The nanobody covers a patch of a Cyclobacterium thioredoxin family protein made up of a strand edge, the neighboring helices and the N-terminal tail. The patch mixes exposed backbone, hydrophobic side chains and charged groups.

Target: MEIMEPLTLKKYLNENPAVLIYFFGEGCGVCQVLYPKIKKLITDEFPKIDLLKLDAGHHLKLAAQLRMLSVPGILLFMEGKEVFRSNGLVSITDIQAQIARPYGFLYGE

Starting nanobody: QVQLQESGGGLVQAGGSLRLSCAVSGITIRNDTVYWYRQAPGKQRELVAIIGSRGGITYADSAKGRFTISRDNTKNTVYLQMDNLKPEDTAVYYCNANDDTGSYWGQGTQVTVSS

Modelled complex:
């Protein structure tokens, strides 16, 4: 059952310069362990990124449009364009490195 | 234990205003995503507004220009100010808060807009 229209998310992504979407699912233990690490990373090192936590089970059409095949899913958008995605199997260090370059380009950091 | 309590609903004439509150206890919502949704009778639940971890804000098209979402971190509360209400805004309004431990829903507050 879809409770957010994909157009509303696209509007959010266009209206906010940097958005990281974290897709989770009910009963996903990996999602529960990983989310605090992502949140800490964003808060501590990339504070201008807006973090959006979304339940994939409530957003099936959106997940399909984004080709999100499993949870957890991590997608970074900057200026409305997807610049990075991960399924959470890579290390936090690798995720940090993938975010740092486009973040520095966008914010001069 | 986590509780979300919506309040501020009621009966209002078209053109009127209401302010909904979502008071949160058991978790801190300062750096987390909060959504407002609504569900009219016989319809699917639909998004009304988003406030993200950094205060990014977007509204559904049906709400833009009339509704305002805000967050007061000192009260651990999210608000939805609804102006120029229309009969099609009649619904149960829900907040959804998301933090490290989970995704939580309130019981909802009824908004009824008479013509």
């Amino acid at each position: 059952m879809e409770i957010m229209e994909p157009l509303t998310l696209k509007k959010y992504l266009n209206e906010n310069p940097a958005v990281l979407i974290y897709f989770f699912g009910e009963g996903c233990g990996v999602c529960q362990v990983l989310y605090p690490k992502i949140k800490k990373l964003i808060t501590d090192e990339f504070p201008k990124i807006d973090l959006l936590k979304l339940d994939a089970g409530h957003h099936l059409k959106l997940a399909a449009q984004l080709r999100m095949l499993s949870v957890p899913g991590i997608l970074l958008f900057m200026e409305g364009k997807e610049v990075f995605r991960s399924n959470g199997l890579v290390s936090i260090t690798d995720i940090q490195a993938q975010i740092a370059r486009p973040y520095g380009f966008l914010y001069g950091e | 234990q986590v509780q979300l309590q919506e309040s501020g609903g009621g009966l209002v004439q078209a053109g009127g205003s209401l302010r909904l509150s979502c008071a949160v206890s058991g978790i801190t919502i300062r750096n987390d995503t909060v959504y407002w949704y609504r569900q009219a009778p016989g319809k699917q639940r639909e998004l009304v507004a988003i406030i993200g971890s950094r205060g990014g804000i977007t509204y559904a098209d049906s709400a833009k220009g009339r509704f305002t979402i805000s967050r007061d971190n000192t009260k651990n509360t999210v608000y939805l100010q609804m102006d120029n209400l229309k009969p099609e805004d009649t619904a149960v309004y829900y907040c959804n808060a998301n933090d490290d431990t989970g995704s939580y829903w309130g019981q909802g507050t009824q908004v009824t807009v008479s013509s």

All structures and binding effects here come from computation, not from laboratory measurement. Numbering is sequential along each chain, rather than an antibody scheme, and mutations are always in the nanobody. Each mutant is built on and compared with the working design, the best so far.

I57T/T101D/S103R greatly outperforms the starting nanobody in silico and becomes the working design. In CDR3, R103 trades serine's packing on target F24 for a glancing contact with target E26, while T57 and D101 contribute little directly. The salt bridge to target K39 passes from binder D32 to D99. These contacts don't clearly explain the gain.

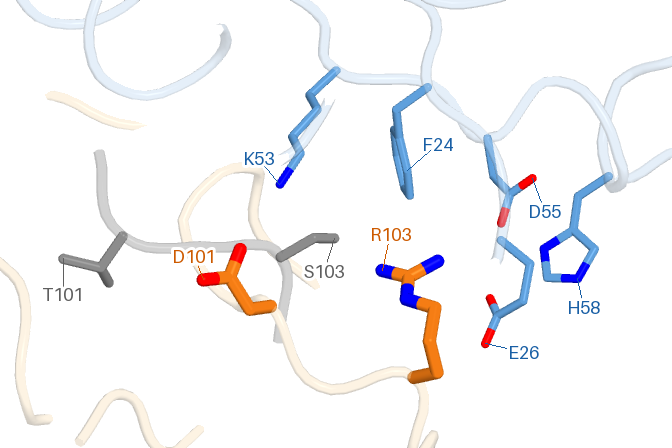
S103R and T101D near target F24, E26 and D55, with the old binder laid onto the new pose, old side chains gray, new ones orange and target residues blue. Here and below, any dashes link polar atoms that lie close in one sampled model; the text counts only contacts that most of the models share.

Y35W/G52L/D99F is predicted to weaken binding sharply, and no reliable pose emerges. In the working design, binder Y35 hydrogen-bonds to the backbone of target K53, D99 pairs with target K39, and G52 lies beside target Y12. Added bulk or lost polar groups could each be responsible.

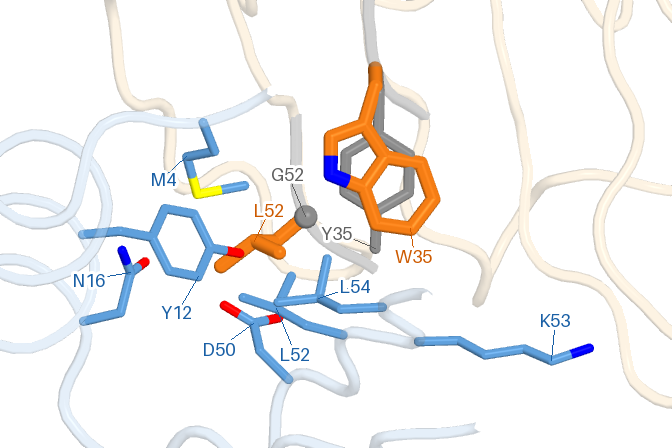
Y35W and G52L laid onto the earlier pose, near target Y12, L52, K53 and L54.

I50L/G52L/S53V, all in CDR2, also comes out far behind in the prediction, with its placement uncertain. Binder I50 normally rests on target M4 and Y12, while G52 and S53 skim the strand around target D50. G52L recurs here, hinting that there is little room.

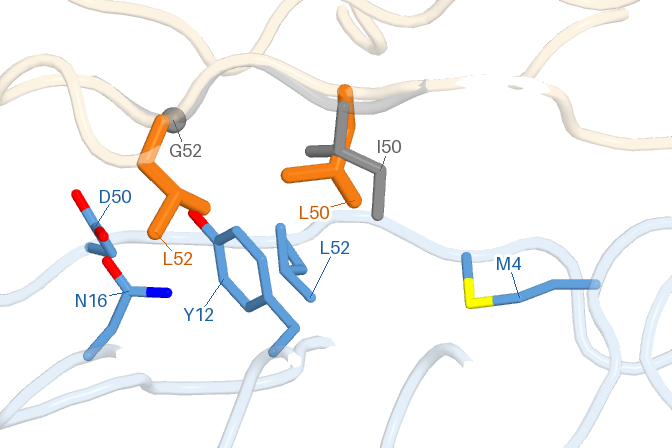
I50L and G52L laid onto the earlier pose, near target M4, Y12 and D50.

S53K/R54E/G55W underperforms badly in silico and yields no convincing complex. Binder R54 had lain against target P47, K48 and D50. Glutamate there may be repelled by D50, and the larger neighbors may crowd the loop.

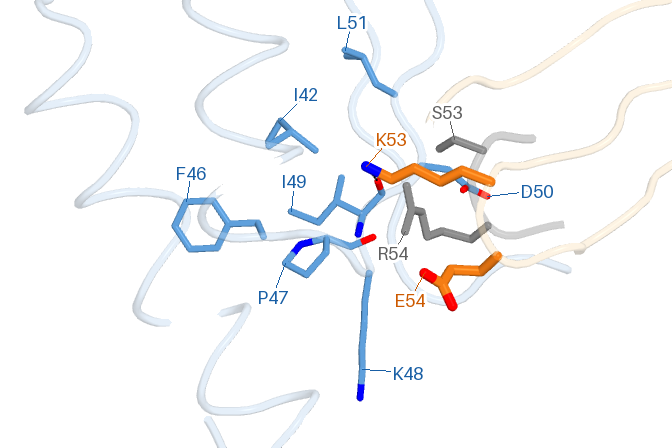
R54E and S53K near target P47, K48, D50 and L51.

T33S/G55D/T58G is predicted to be highly advantageous and is carried forward. In CDR1, S33 keeps the packing on target L52 but shifts its hydrogen bond from the backbone of target L51 to that of K53. Binder D32 regains its salt bridge to target K39 and hydrogen-bonds to target Y35. Binder D55 only grazes the target, and G58 gives up threonine's contacts with target T8, K11 and E15. Perhaps smaller side chains let the loops settle better.

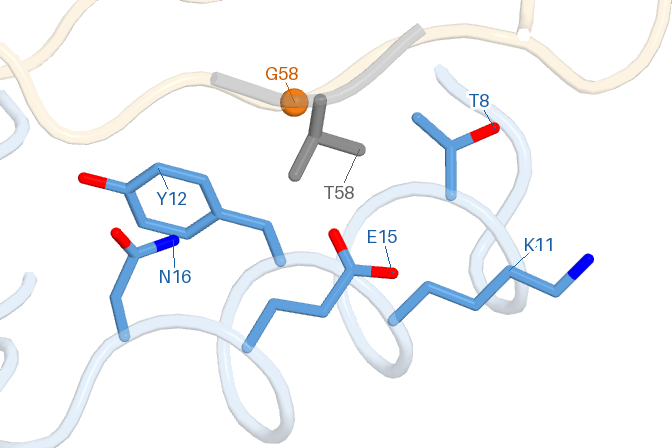
T58G beside target T8, K11, Y12 and E15.

With I50V/T57V/G102S, predicted binding weakens greatly. The shorter V50 still reaches target Y12 but loses M4 and L52, suggesting an underfilled hydrophobic patch. V57 also loses a backbone hydrogen bond to target N16, and S102 adds only faint contacts.

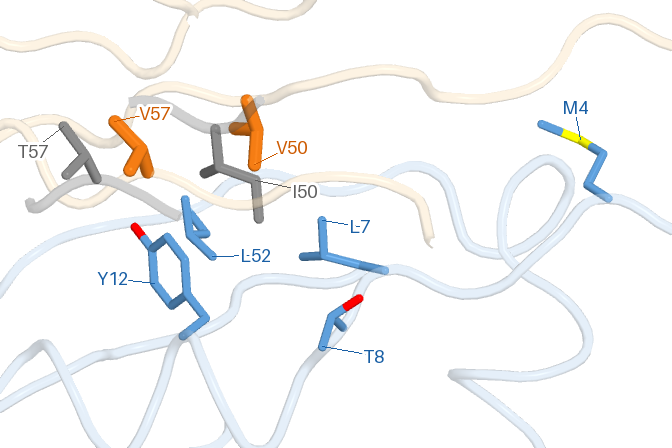
I50V and T57V, with target M4, Y12 and L52.

S53W/R54V/R103L falls far behind in the prediction, without a dependable pose. Binder S53 had been hydrogen-bonding to target D50 and the L51 backbone, a snug arrangement that tryptophan probably cannot fit. The mutant also removes R54, which covered target P47, and R103, which by now pairs with target E2 and D55.

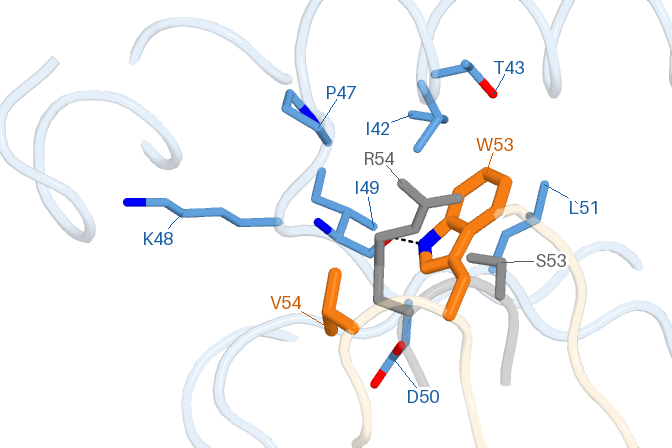
S53W and R54V near target P47, D50 and L51.

S33M/S53I/Y59R is predicted to be very damaging. M33 and I53 both pack against the target's strand, but the serines' hydrogen bonds to the backbone of target K53 and L51 disappear. R59, like tyrosine, hardly reaches target T8. Hydrophobic contact seems a poor substitute for satisfying exposed backbone.

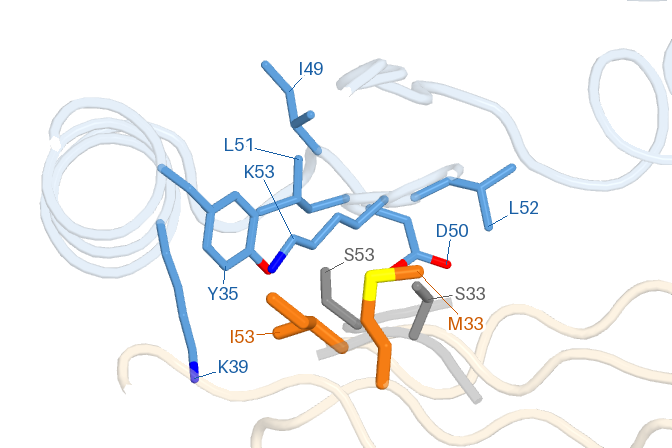
S53I and S33M along target L51, L52 and K53.

V34S/R103S comes out ahead in the prediction and becomes the working design. Position 34 has no lasting target contact either way. The restored S103 still packs on target F24 but gives up the salt bridges to target E2 and D55, so those appear dispensable. Framework residues Y37, R45 and L47 gain packing on the target's tail, which may account for the improvement.

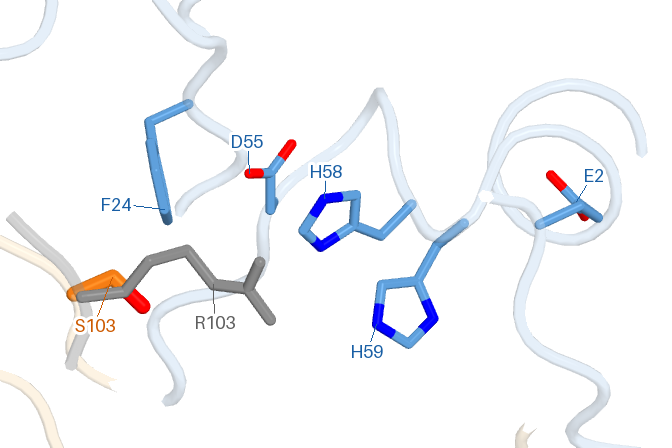
R103S near target E2, F24 and D55.

I50M/R54P/N98W strongly underperforms in silico. M50 picks up target M4 but loses T8 and L9. P54, lacking a backbone NH, loses the hydrogen bond to target D50, along with the packing on P47. W98 reaches more of the target, including F24, apparently without compensating.

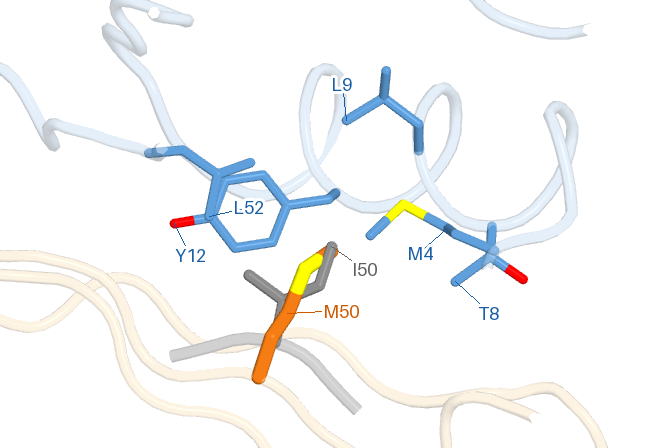
I50M among target M4, T8, L9, Y12 and L52.

For R30W/S33W/G58Q, the prediction is much weaker binding and no trustworthy pose. Binder R30 and G58 were peripheral, whereas S33 sat directly against target L52 and K53. Crowding there is plausible and would fit the earlier S33M mutant.

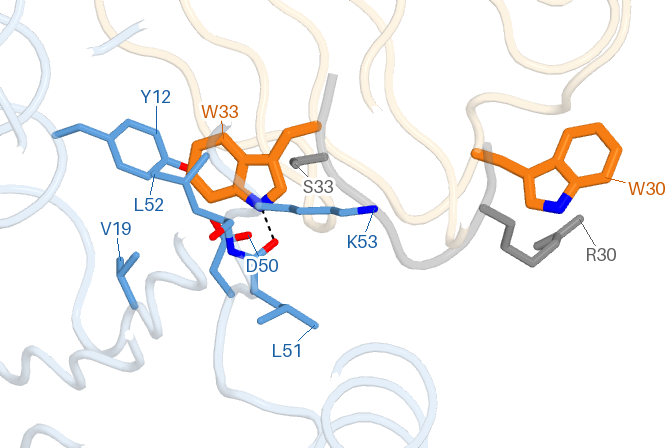
S33W and R30W, with target L51, L52 and K53.

R30V/D32G/S53R is predicted to do considerable damage. V30 and G32 make no steady contact, so binder D32's links to target Y35 and K39 are gone. R53 keeps the backbone hydrogen bond to target D50 but loses those to L51. Either polar loss could matter.

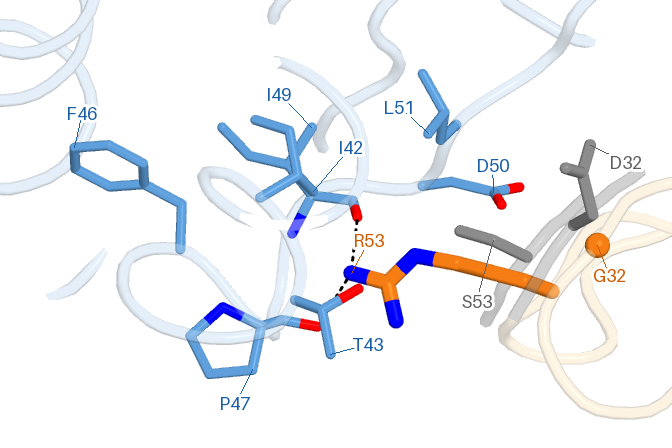
S53R and D32G, with target I49, D50 and L51.

D32Y/D55K/G102E lands far behind in silico, with no well-defined complex. It again removes an acidic partner of target K39. It also puts a side chain on binder G102, whose backbone had hydrogen-bonded to target K53. Binder D55 had made only slight contact.

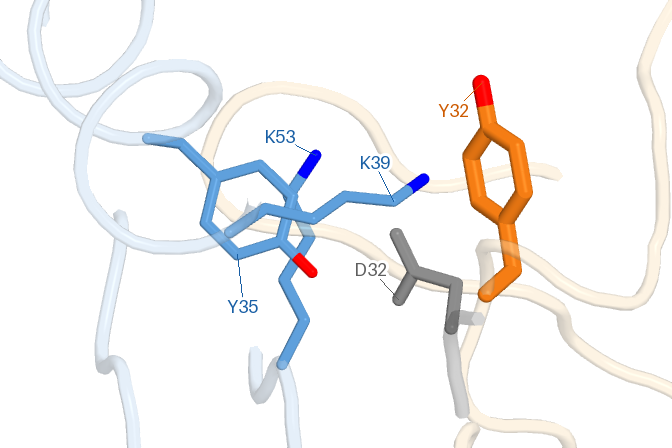
D32Y laid onto the earlier pose, beside target Y35, K39 and K53.

R30F/Y35N/N98S is predicted to weaken binding substantially. F30 and S98 keep roughly the old contacts, but N35 loses the hydrogen bond to target K53's backbone and scarcely reaches L54. Tyrosine's combination of ring and hydroxyl probably suits this spot.

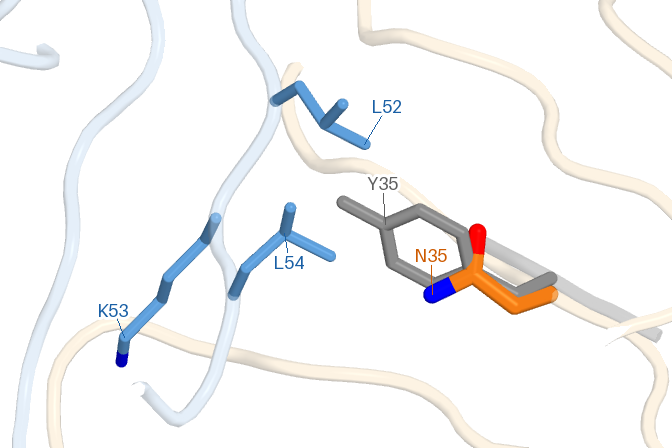
Y35N facing target L52, K53 and L54.

D32K/G52N/D100L underperforms by a wide margin in silico and cannot be placed reliably. Binder D32 and D100 both formed salt bridges with target K39. Replacing them with lysine and leucine likely turns attraction into repulsion, while N52 may crowd the strand.

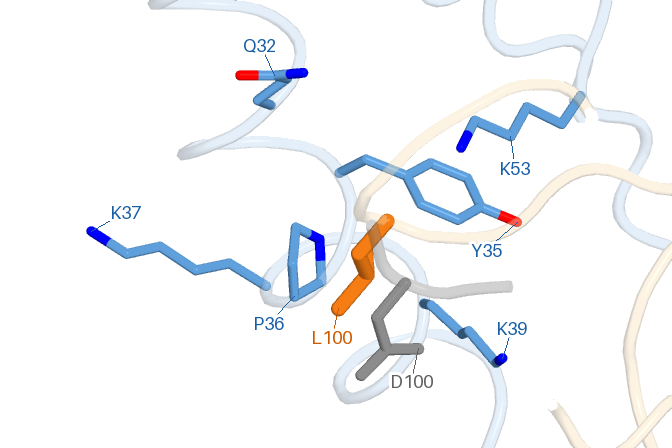
D100L laid onto the earlier pose, near target Y35, P36 and K39.

N31G/D101T is predicted to be tolerated, with essentially no change, so the working design stays. Both original residues only brushed the target. T101 gains a backbone hydrogen bond to target Q32 without evident benefit.

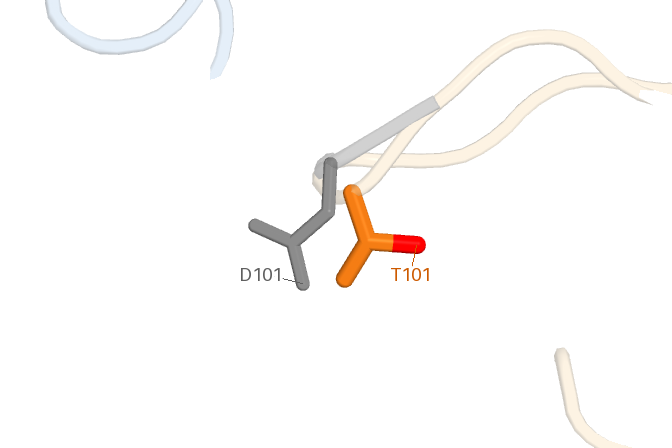
D101T, with no target residue close enough to be drawn.

D32E/D55G comes out level in the prediction and is not adopted. E32 preserves the hydrogen bond to target Y35 and the salt bridge to K39, suggesting that the carboxylate matters more than its exact reach. Position 55 stays marginal.

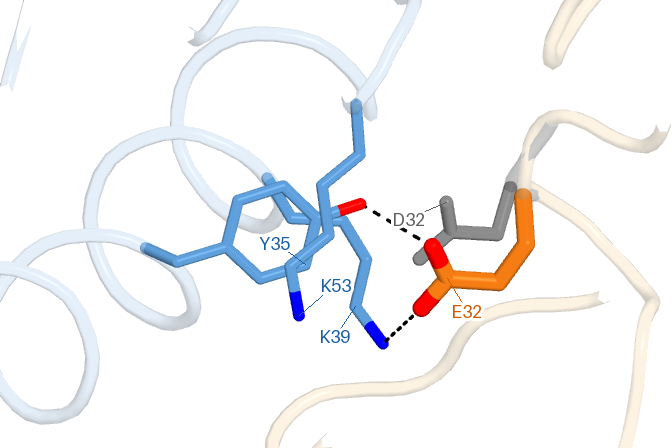
D32E beside target Y35, K39 and K53.

D99K/D101F is predicted to be severely damaging. K99 loses the backbone hydrogen bond to target K53, and F101 only grazes the surface. Binder D100, G102 and S103 also lose contacts with target K39, K53 and F24, respectively. Removing acids near these lysines may unseat CDR3.

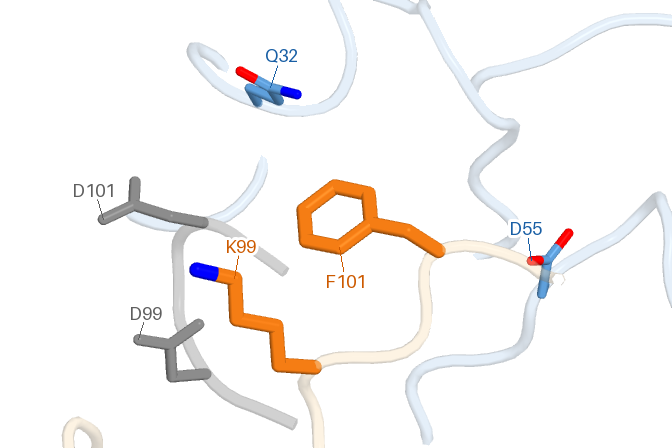
D101F and D99K near target Q32 and D55, with the old binder laid onto the new pose.

The best design overall is the one reached with V34S/R103S, carrying T33S/V34S/G55D/I57T/T58G/T101D relative to the start. It greatly outperforms the starting nanobody in silico, and its interface is modelled with confidence.

Final nanobody: QVQLQESGGGLVQAGGSLRLSCAVSGITIRNDSSYWYRQAPGKQRELVAIIGSRDGTGYADSAKGRFTISRDNTKNTVYLQMDNLKPEDTAVYYCNANDDDGSYWGQGTQVTVSS

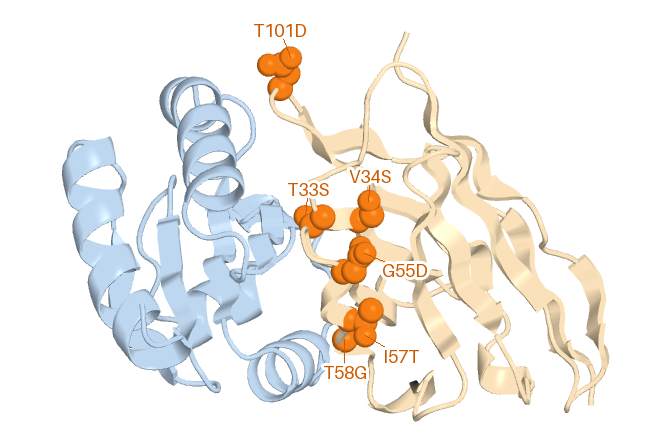
The final complex, with the target pale blue, the binder pale orange and side chains that differ from the start as orange spheres.

Because mutations were tested in groups, the lessons for single positions are inferences. The predictions favor a binder that hydrogen-bonds along the target's D50–K53 strand, using small polar side chains at binder positions 33 and 53, tyrosine at 35, and glycine at 52 and 102. They favor acids facing target K39 and K53: aspartate or glutamate at binder position 32, and aspartate at 99 and 100. Binder I50 suits the patch around target Y12 and L52, R54 covers target P47, and the framework holds the target's tail. Binder positions 31, 55 and 101 accept some change. Avoid bulk against the strand, trading its hydrogen bonds for hydrophobic contact, and positive charge near the target's lysines.